A lone phenylalanine sits among the mostly charged side chains of a helical surface on tbc-8, a Rab GTPase-activating protein from Caenorhabditis elegans. The binder is a nanobody, numbered sequentially along its chain. All structures and binding outcomes here are computed, not measured.

Target: INTKEVRRMAWPYLLGLFEWNESPESRLEQFTSQYWQDIEEWRVLEAEVRRRDEEAFRAARARKAASPVREESCDVFEDPNEPTCSQHYDRENLITLFRANLHRIDKDVERCDRNLMFFSNKDNLESLRRVMYTYVRRNLEEGYTQGMCDLLAPLLVTFEDEALTLECFSLLMLRQRGKFPQRPGMSKCLLNLRSLIQVVDPQIYALISDIDYAQALSFAFRWFLLDFKRELSYECTYKVWEVIWAAQ

Starting design, the first incumbent: EVQLVESGGRLVRTGGSLRLSCAASGFTLDYYAMGWFRQAPGKEREVVAAISSSGGSTWHADFVKGRFTISRDNAKNTVYLQMNSLKPEDTAVYYCATDLSGFYEVTSPSEFDYWGQGTQVTVSS

The two are predicted to dock like this:
Amino acid sequence: INTKEVRRMAWPYLLGLFEWNESPESRLEQFTSQYWQDIEEWRVLEAEVRRRDEEAFRAARARKAASPVREESCDVFEDPNEPTCSQHYDRENLITLFRANLHRIDKDVERCDRNLMFFSNKDNLESLRRVMYTYVRRNLEEGYTQGMCDLLAPLLVTFEDEALTLECFSLLMLRQRGKFPQRPGMSKCLLNLRSLIQVVDPQIYALISDIDYAQALSFAFRWFLLDFKRELSYECTYKVWEVIWAAQ
Amino acid sequence: EVQLVESGGRLVRTGGSLRLSCAASGFTLDYYAMGWFRQAPGKEREVVAAISSSGGSTWHADFVKGRFTISRDNAKNTVYLQMNSLKPEDTAVYYCATDLSGFYEVTSPSEFDYWGQGTQVTVSS
Repeated sequence: INTKEVRRMAWPYLLGLFEWNESPESRLEQFTSQYWQDIEEWRVLEAEVRRRDEEAFRAARARKAASPVREESCDVFEDPNEPTCSQHYDRENLITLFRANLHRIDKDVERCDRNLMFFSNKDNLESLRRVMYTYVRRNLEEGYTQGMCDLLAPLLVTFEDEALTLECFSLLMLRQRGKFPQRPGMSKCLLNLRSLIQVVDPQIYALISDIDYAQALSFAFRWFLLDFKRELSYECTYKVWEVIWAAQ
Repeated sequence: EVQLVESGGRLVRTGGSLRLSCAASGFTLDYYAMGWFRQAPGKEREVVAAISSSGGSTWHADFVKGRFTISRDNAKNTVYLQMNSLKPEDTAVYYCATDLSGFYEVTSPSEFDYWGQGTQVTVSS
């Protein structure tokens, strides 16, 4: 796949959004309609989040003693077995959880790929923000993890279509879930790397064999977490991602 | 890269007025609270004024209340400090700063992520 236009056509199939014999036009319209409905829904929640940000600002200044506001925000502990279960939160808990995620997203969006001309345009940064907000709203149990914007950004640059980007990103994230904190997939990647080092360079292996493998190979965490995205140019990243996706 | 650039600092007489500007590049101010700080020679940096992301709430330190006004123009990605009735005690390097984490409960300079290089304001007797 050599051009952006060919990638726009092929990537949805490589990621498994469409079957290779499928003609996608009606599904694309459905994705777009659903995407904007989702935005209208979370904009109401976002407005509540911003009102709370305003209240926190006023409260912090009024106190002067300037301790963080403590008791009314996040509660004592989150019970992983909450009786209402994970599909729906009561409105207060939903707003609180969404607020924490939005703050994490906002920080990463402002720092993501700012050296790329596409993201020197403020409108494109806002597109990135909207897609990420929508993804996280759909997936609040998972929430936002630092680095998701790095995986999202190349898709948005390629598609320039927010709804299609969201659907493809959702499938990419399913492939990536094994690598998130508390998952065995990252440990497998690091152990495989250690075994490869043992074969390729026994002298380096001897140097690291006295150290816990996760500590010794910590430099590779970002390689596997982001599928080398921060290690390569966008063009090289595209080629690596296409190989990864085709191999599945 | 995130940059904050202050401008407008100069020498003014006691009782004079001055407007400082803080222009942001590399990020959108719309989502973040902003603050003005100052540091006189031999003293610690102190907060002068703060403004919420929307501009709907402002805060001013007691030593400048009624004399200084913080404001923002999100369309120009700029925050201002209007300084009236200047006193020799207002002589300092003035800095703008923000915390990109989006938490608005910060009152300490050590909790801000990004700072400008500062602009010198000197008030003569």

Q: Does the S53R+G56D variant lose or gain affinity relative to the incumbent?

A: It gains predicted affinity and becomes the incumbent. Both changes add charge to CDR2, but neither design settles into a reliable pose, so no contact explains the gain.

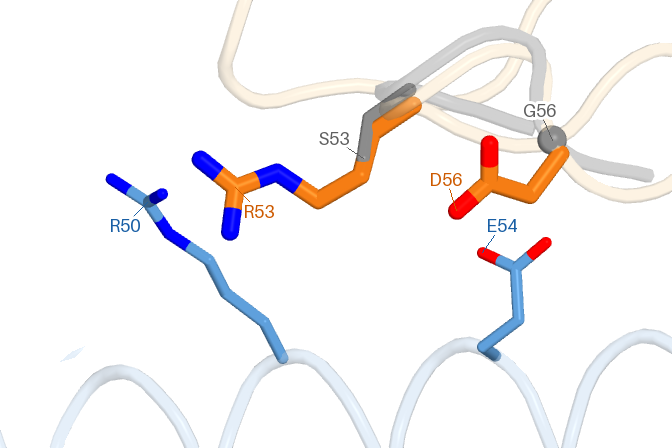
S53R+G56D near target Arg50 and Glu54, with old side chains gray, new ones orange and target residues blue. Dashes in these pictures mark polar contacts in a single prediction; the text follows the consensus of the predictions, so the two can differ.

Q: If we swap in T28R+G102Y, does the binder hold onto the target any differently?

A: Yes, it is predicted to lose hold, so the incumbent stays. CDR1 and CDR3 acquire larger side chains, but placement remains uncertain and neither change can be blamed alone.

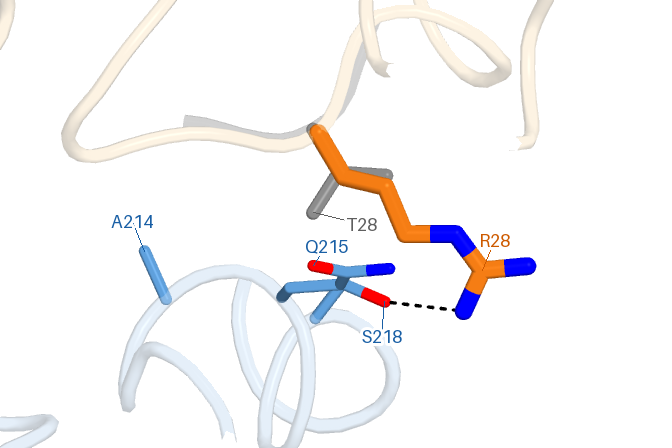
T28R near target Ala214, Gln215 and Ser218, with the old binder laid onto the new pose.

Q: True or false: F103G+T107Y would favor binding.

A: False; predicted binding is about the same, and the pair is dropped. The variant does adopt a definite pose, with CDR3 Tyr107 against target Ala60 and Pro68, while binder Gly103 makes no lasting contact.

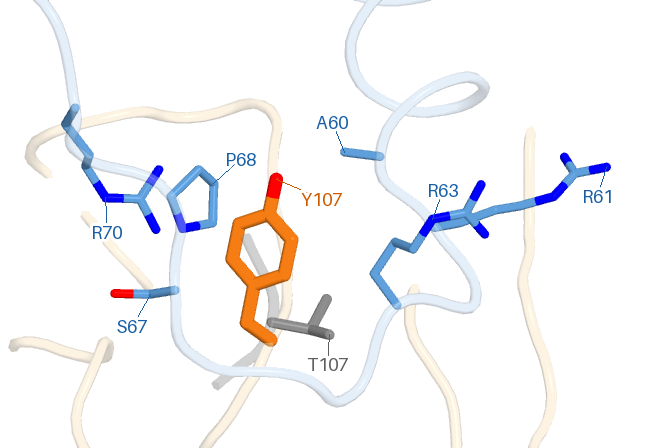
T107Y near target Ala60, Arg61 and Pro68.

Q: Is there any binding benefit from L100F+V106L+T107D+S108T?

A: Yes, a predicted benefit, and all four CDR3 changes are kept. Where the incumbent has no reliable placement, binder Phe100 now grazes target His103 and Lys107, and binder Leu106 and Asp107 brush target Arg61 and Lys64. Binder Thr108 finds no consistent partner. Aspartate plausibly suits those basic neighbors, but the credit belongs to the group.

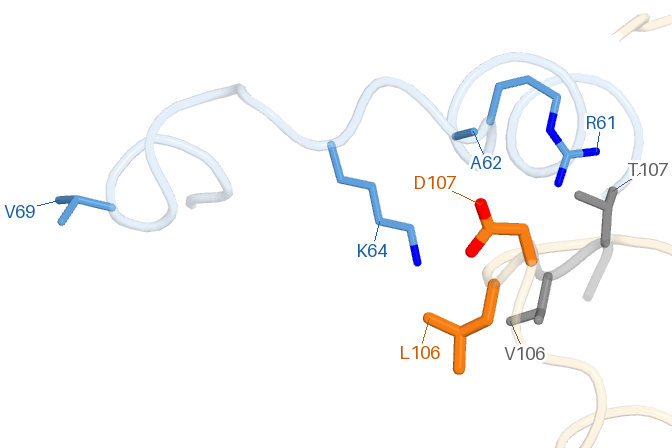
V106L+T107D near target Arg61 and Lys64.

Q: Does F103D improve recognition of the target?

A: No; predicted recognition is essentially unaffected, and the incumbent stays. Binder Phe103 rests on target Arg99 and His103, whereas the aspartate only skims target Ala56 and Ala60. Elsewhere, CDR1 loses hydrogen bonds to target Glu110 and Arg114 but gains one to Arg129, and binder Arg53 pairs with target Asp53. These shifts may cancel.

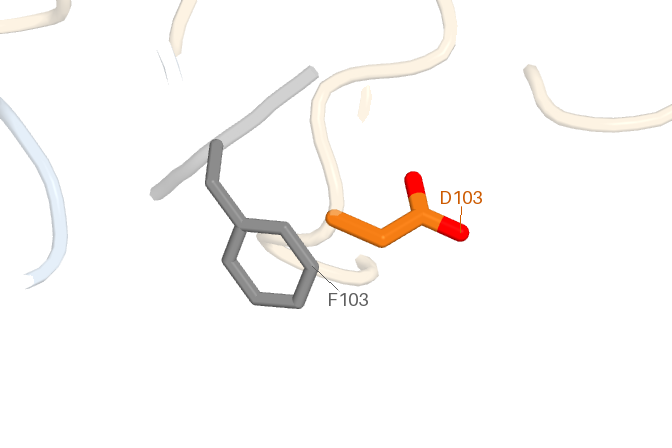
F103D, with the old binder laid onto the new pose and no target residue close enough to draw.

Q: Does R53W lose or gain affinity?

A: It gains a great deal of predicted affinity and is kept. In CDR2, Arg53 lies against target Arg50, putting positive charges together. Tryptophan keeps that packing and hydrogen-bonds to the backbone of target Arg50 and to target Glu54. The likely reason for the gain is that a broad, neutral ring can cover an arginine without repelling it.

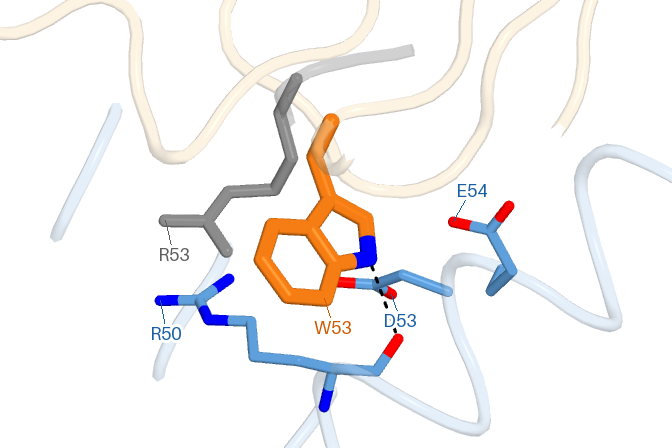
R53W near target Arg50, Asp53 and Glu54.

Q: With S54Y swapped in, does the binder hold on any differently?

A: Yes, its predicted hold is far weaker, and the change is discarded. Binder Ser54 hydrogen-bonds to target Glu54; with tyrosine, the complex has no dependable pose. Both side chains carry a hydroxyl, so the ring is probably too bulky for this spot.

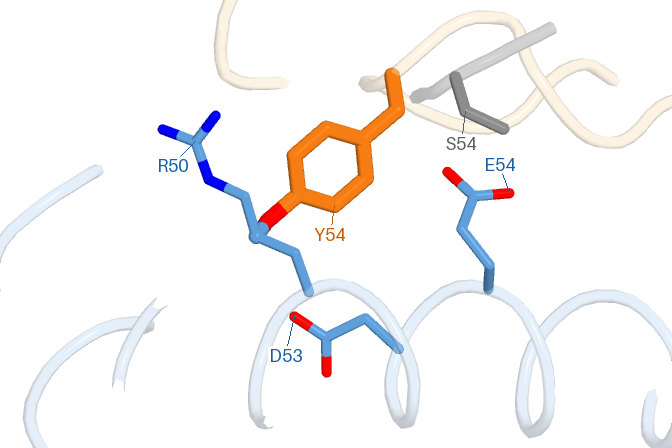
S54Y near target Arg50, Asp53 and Glu54.

Q: True or false: T28R+L29F+F103G would favor binding.

A: True, as modelled, and this variant takes over. In CDR1, Thr28 hardly reaches the target, whereas Arg28 forms a salt bridge with target Glu126 and a backbone hydrogen bond to target Glu110, despite lying against the target's like-charged Arg129. Binder position 29 has no steady contact before or after. Binder Gly103 trades the ring's faint contacts for a backbone hydrogen bond to target Arg61. The new bonds may outweigh losses elsewhere, including the bond from binder Trp53 to target Glu54, but no change is isolated.

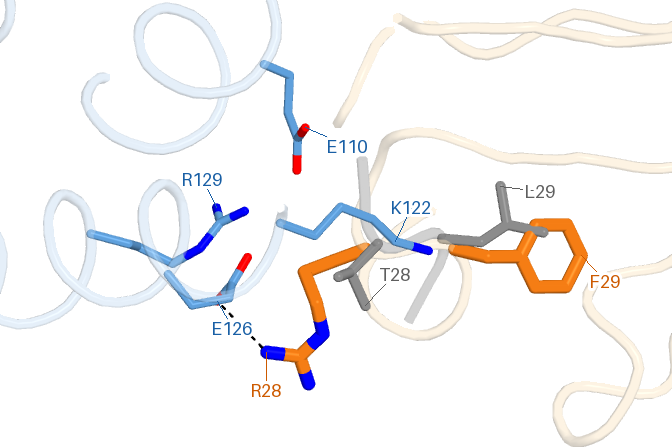
T28R+L29F near target Glu110, Lys122, Glu126 and Arg129.

Q: Any binding benefit from Y104A?

A: No predicted benefit and no harm, so the incumbent stays. This CDR3 position loses its packing on target Ala56 but retains its backbone hydrogen bond to target Arg61, while binder Leu106 gains contact with target Phe57. The tyrosine ring appears dispensable.

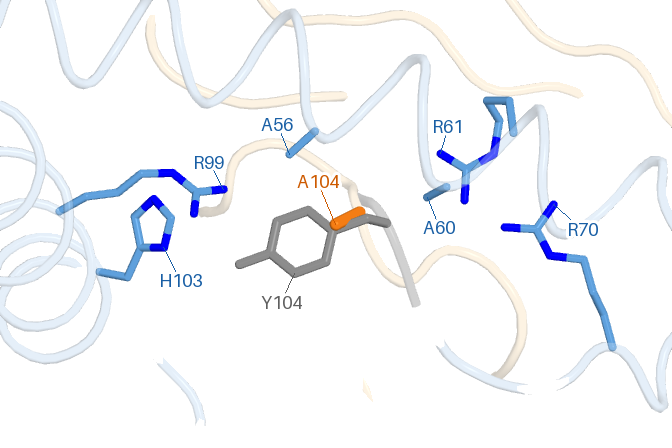
Y104A near target Ala56, Arg61 and Arg99.

Q: Does Y104E+L106F confer improved recognition?

A: Yes, predicted recognition improves slightly, and both changes are kept. Binder Glu104 still touches target Ala56, exchanging the backbone bond to target Arg61 for a salt bridge with target Arg99. Where leucine merely brushes target Arg61, binder Phe106 spreads across target Phe57, Ala60, Arg61 and Lys64. Binder Asp113 also pairs with target Lys107. Losses, including the backbone bond from binder Gly103, may explain why the gain is small.

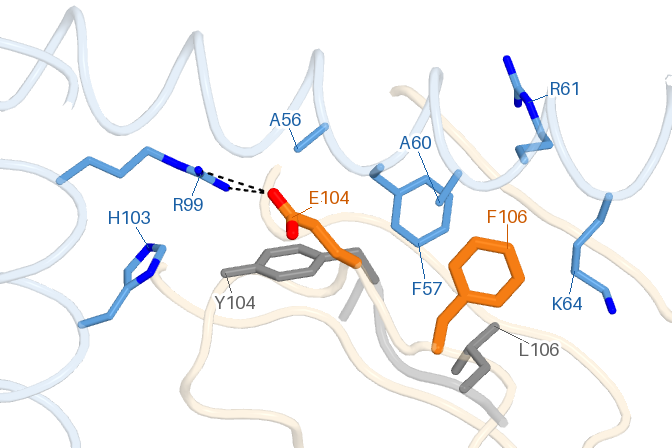
Y104E+L106F near target Ala56, Phe57, Arg61, Lys64 and Arg99.

Q: Does Y31F+G102Y+D107Y lose or gain affinity?

A: Neither, by prediction, and it is set aside. Without its hydroxyl, binder residue 31 loses a hydrogen bond to target Glu46 but still lies on target Arg50 and Arg129. Binder Tyr102 turns glancing contact with target Asp53 and His103 into packing and bonds to target Asp106. Binder Tyr107 replaces the salt bridge to target Lys64 with hydrogen bonds to the target backbone. The trades seem to balance.

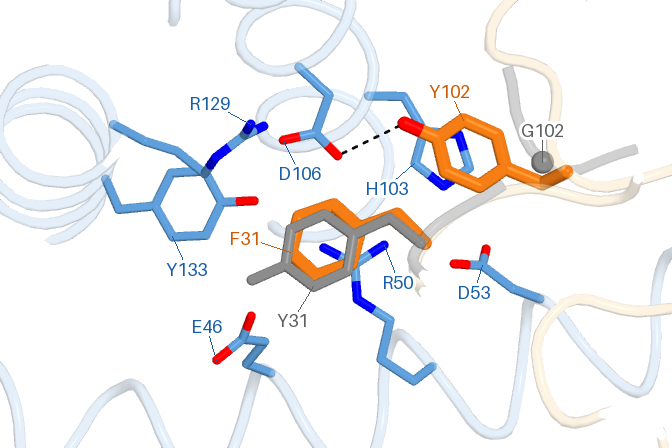
Y31F+G102Y near target Glu46, Arg50, His103 and Asp106.

Q: If we swap in F27Y+Y31F+G102Y, does the binder's hold change?

A: Not really; the predicted hold is much as before, and the incumbent remains. Either ring at binder position 27 rests on target Glu110, and binder Phe31 and Tyr102 repeat their previous contacts. Binder Asp107 is retained this time, but binder Glu104 loses its salt bridge to target Arg99, so added packing again comes with losses elsewhere.

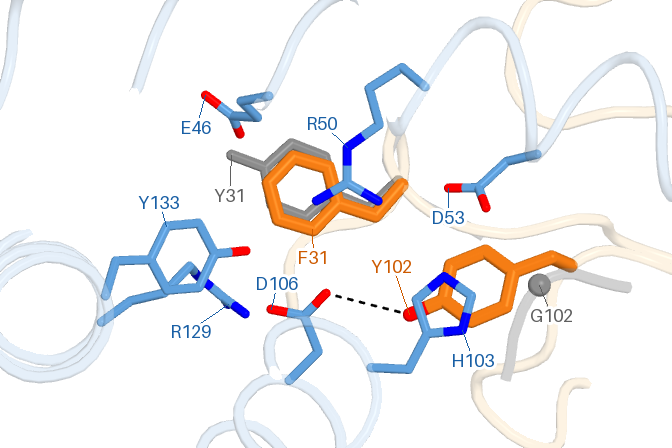
Y31F+G102Y near target Asp53, His103, Asp106 and Arg129.

Q: True or false: F27Y alone would favor binding.

A: False; computed binding is about level, and the change is not kept. Packing on target Glu110 fades to a light touch, while binder Arg28 shifts from target Glu126 to salt bridges with target Glu46 and Asp106. Those alternative acidic partners may cushion the change.

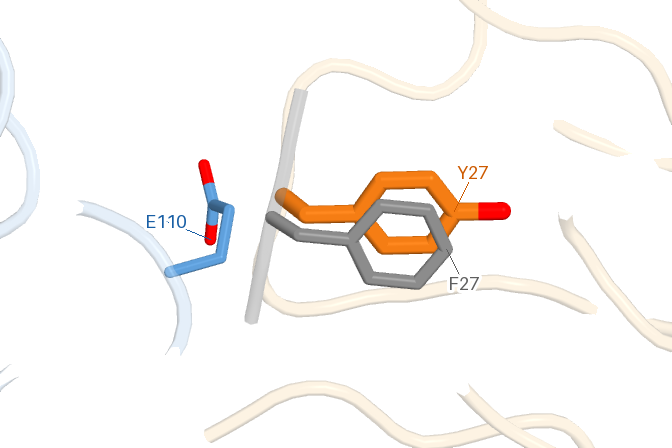
F27Y near target Glu110.

Q: Any binding benefit from D113T?

A: Neither benefit nor harm is predicted, so the incumbent stands. CDR3 loses its salt bridge to target Lys107, and threonine only grazes target Arg111. New CDR2 hydrogen bonds to target Glu54 and Arg58 may compensate.

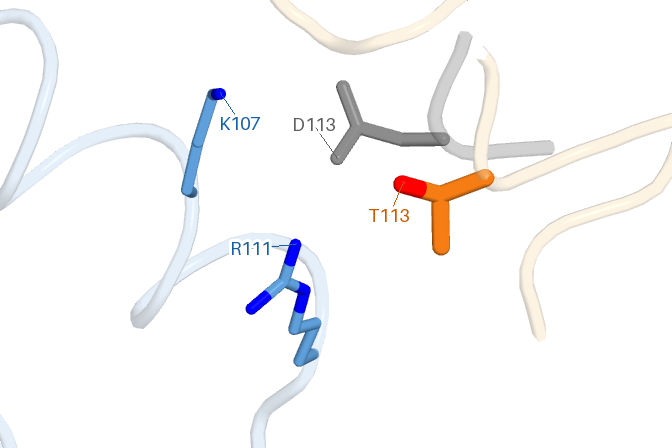
D113T near target Lys107 and Arg111.

The best design is the incumbent established by Y104E+L106F. It differs from the start by T28R+L29F+S53W+G56D+L100F+F103G+Y104E+V106F+T107D+S108T and is predicted to bind far better.

Final design: EVQLVESGGRLVRTGGSLRLSCAASGFRFDYYAMGWFRQAPGKEREVVAAISWSGDSTWHADFVKGRFTISRDNAKNTVYLQMNSLKPEDTAVYYCATDFSGGEEFDTPSEFDYWGQGTQVTVSS

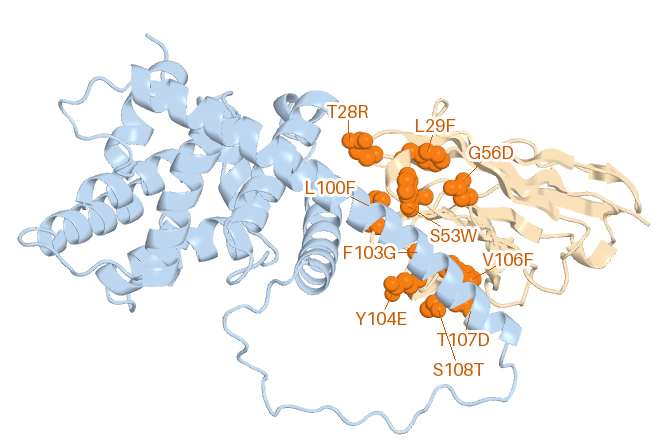
The final complex, with the target pale blue, the binder pale orange and side chains that differ from the start as orange spheres.

The predictions most clearly favor a CDR2 with tryptophan at 53, covering target Arg50, and a small hydrogen-bonding residue at 54, which joins binder Ser52 and Ser57 around target Glu54. With less certainty, since the changes arrive in groups, they favor an aromatic ring at binder 106 over target Phe57 and its neighbors, plus complementary charges: binder Arg28 toward target Glu126, and binder Glu104 and Asp107 toward target Arg99 and Lys64. Binder Tyr31, Tyr32, Trp59 and Phe100 lay further rings against charged side chains, while binder positions 27, 103, 104 and 113 tolerate substitution. The predictions disfavor a positive charge facing target Arg50 and a bulky ring at binder 54, and they give little reward for new contacts that displace existing ones.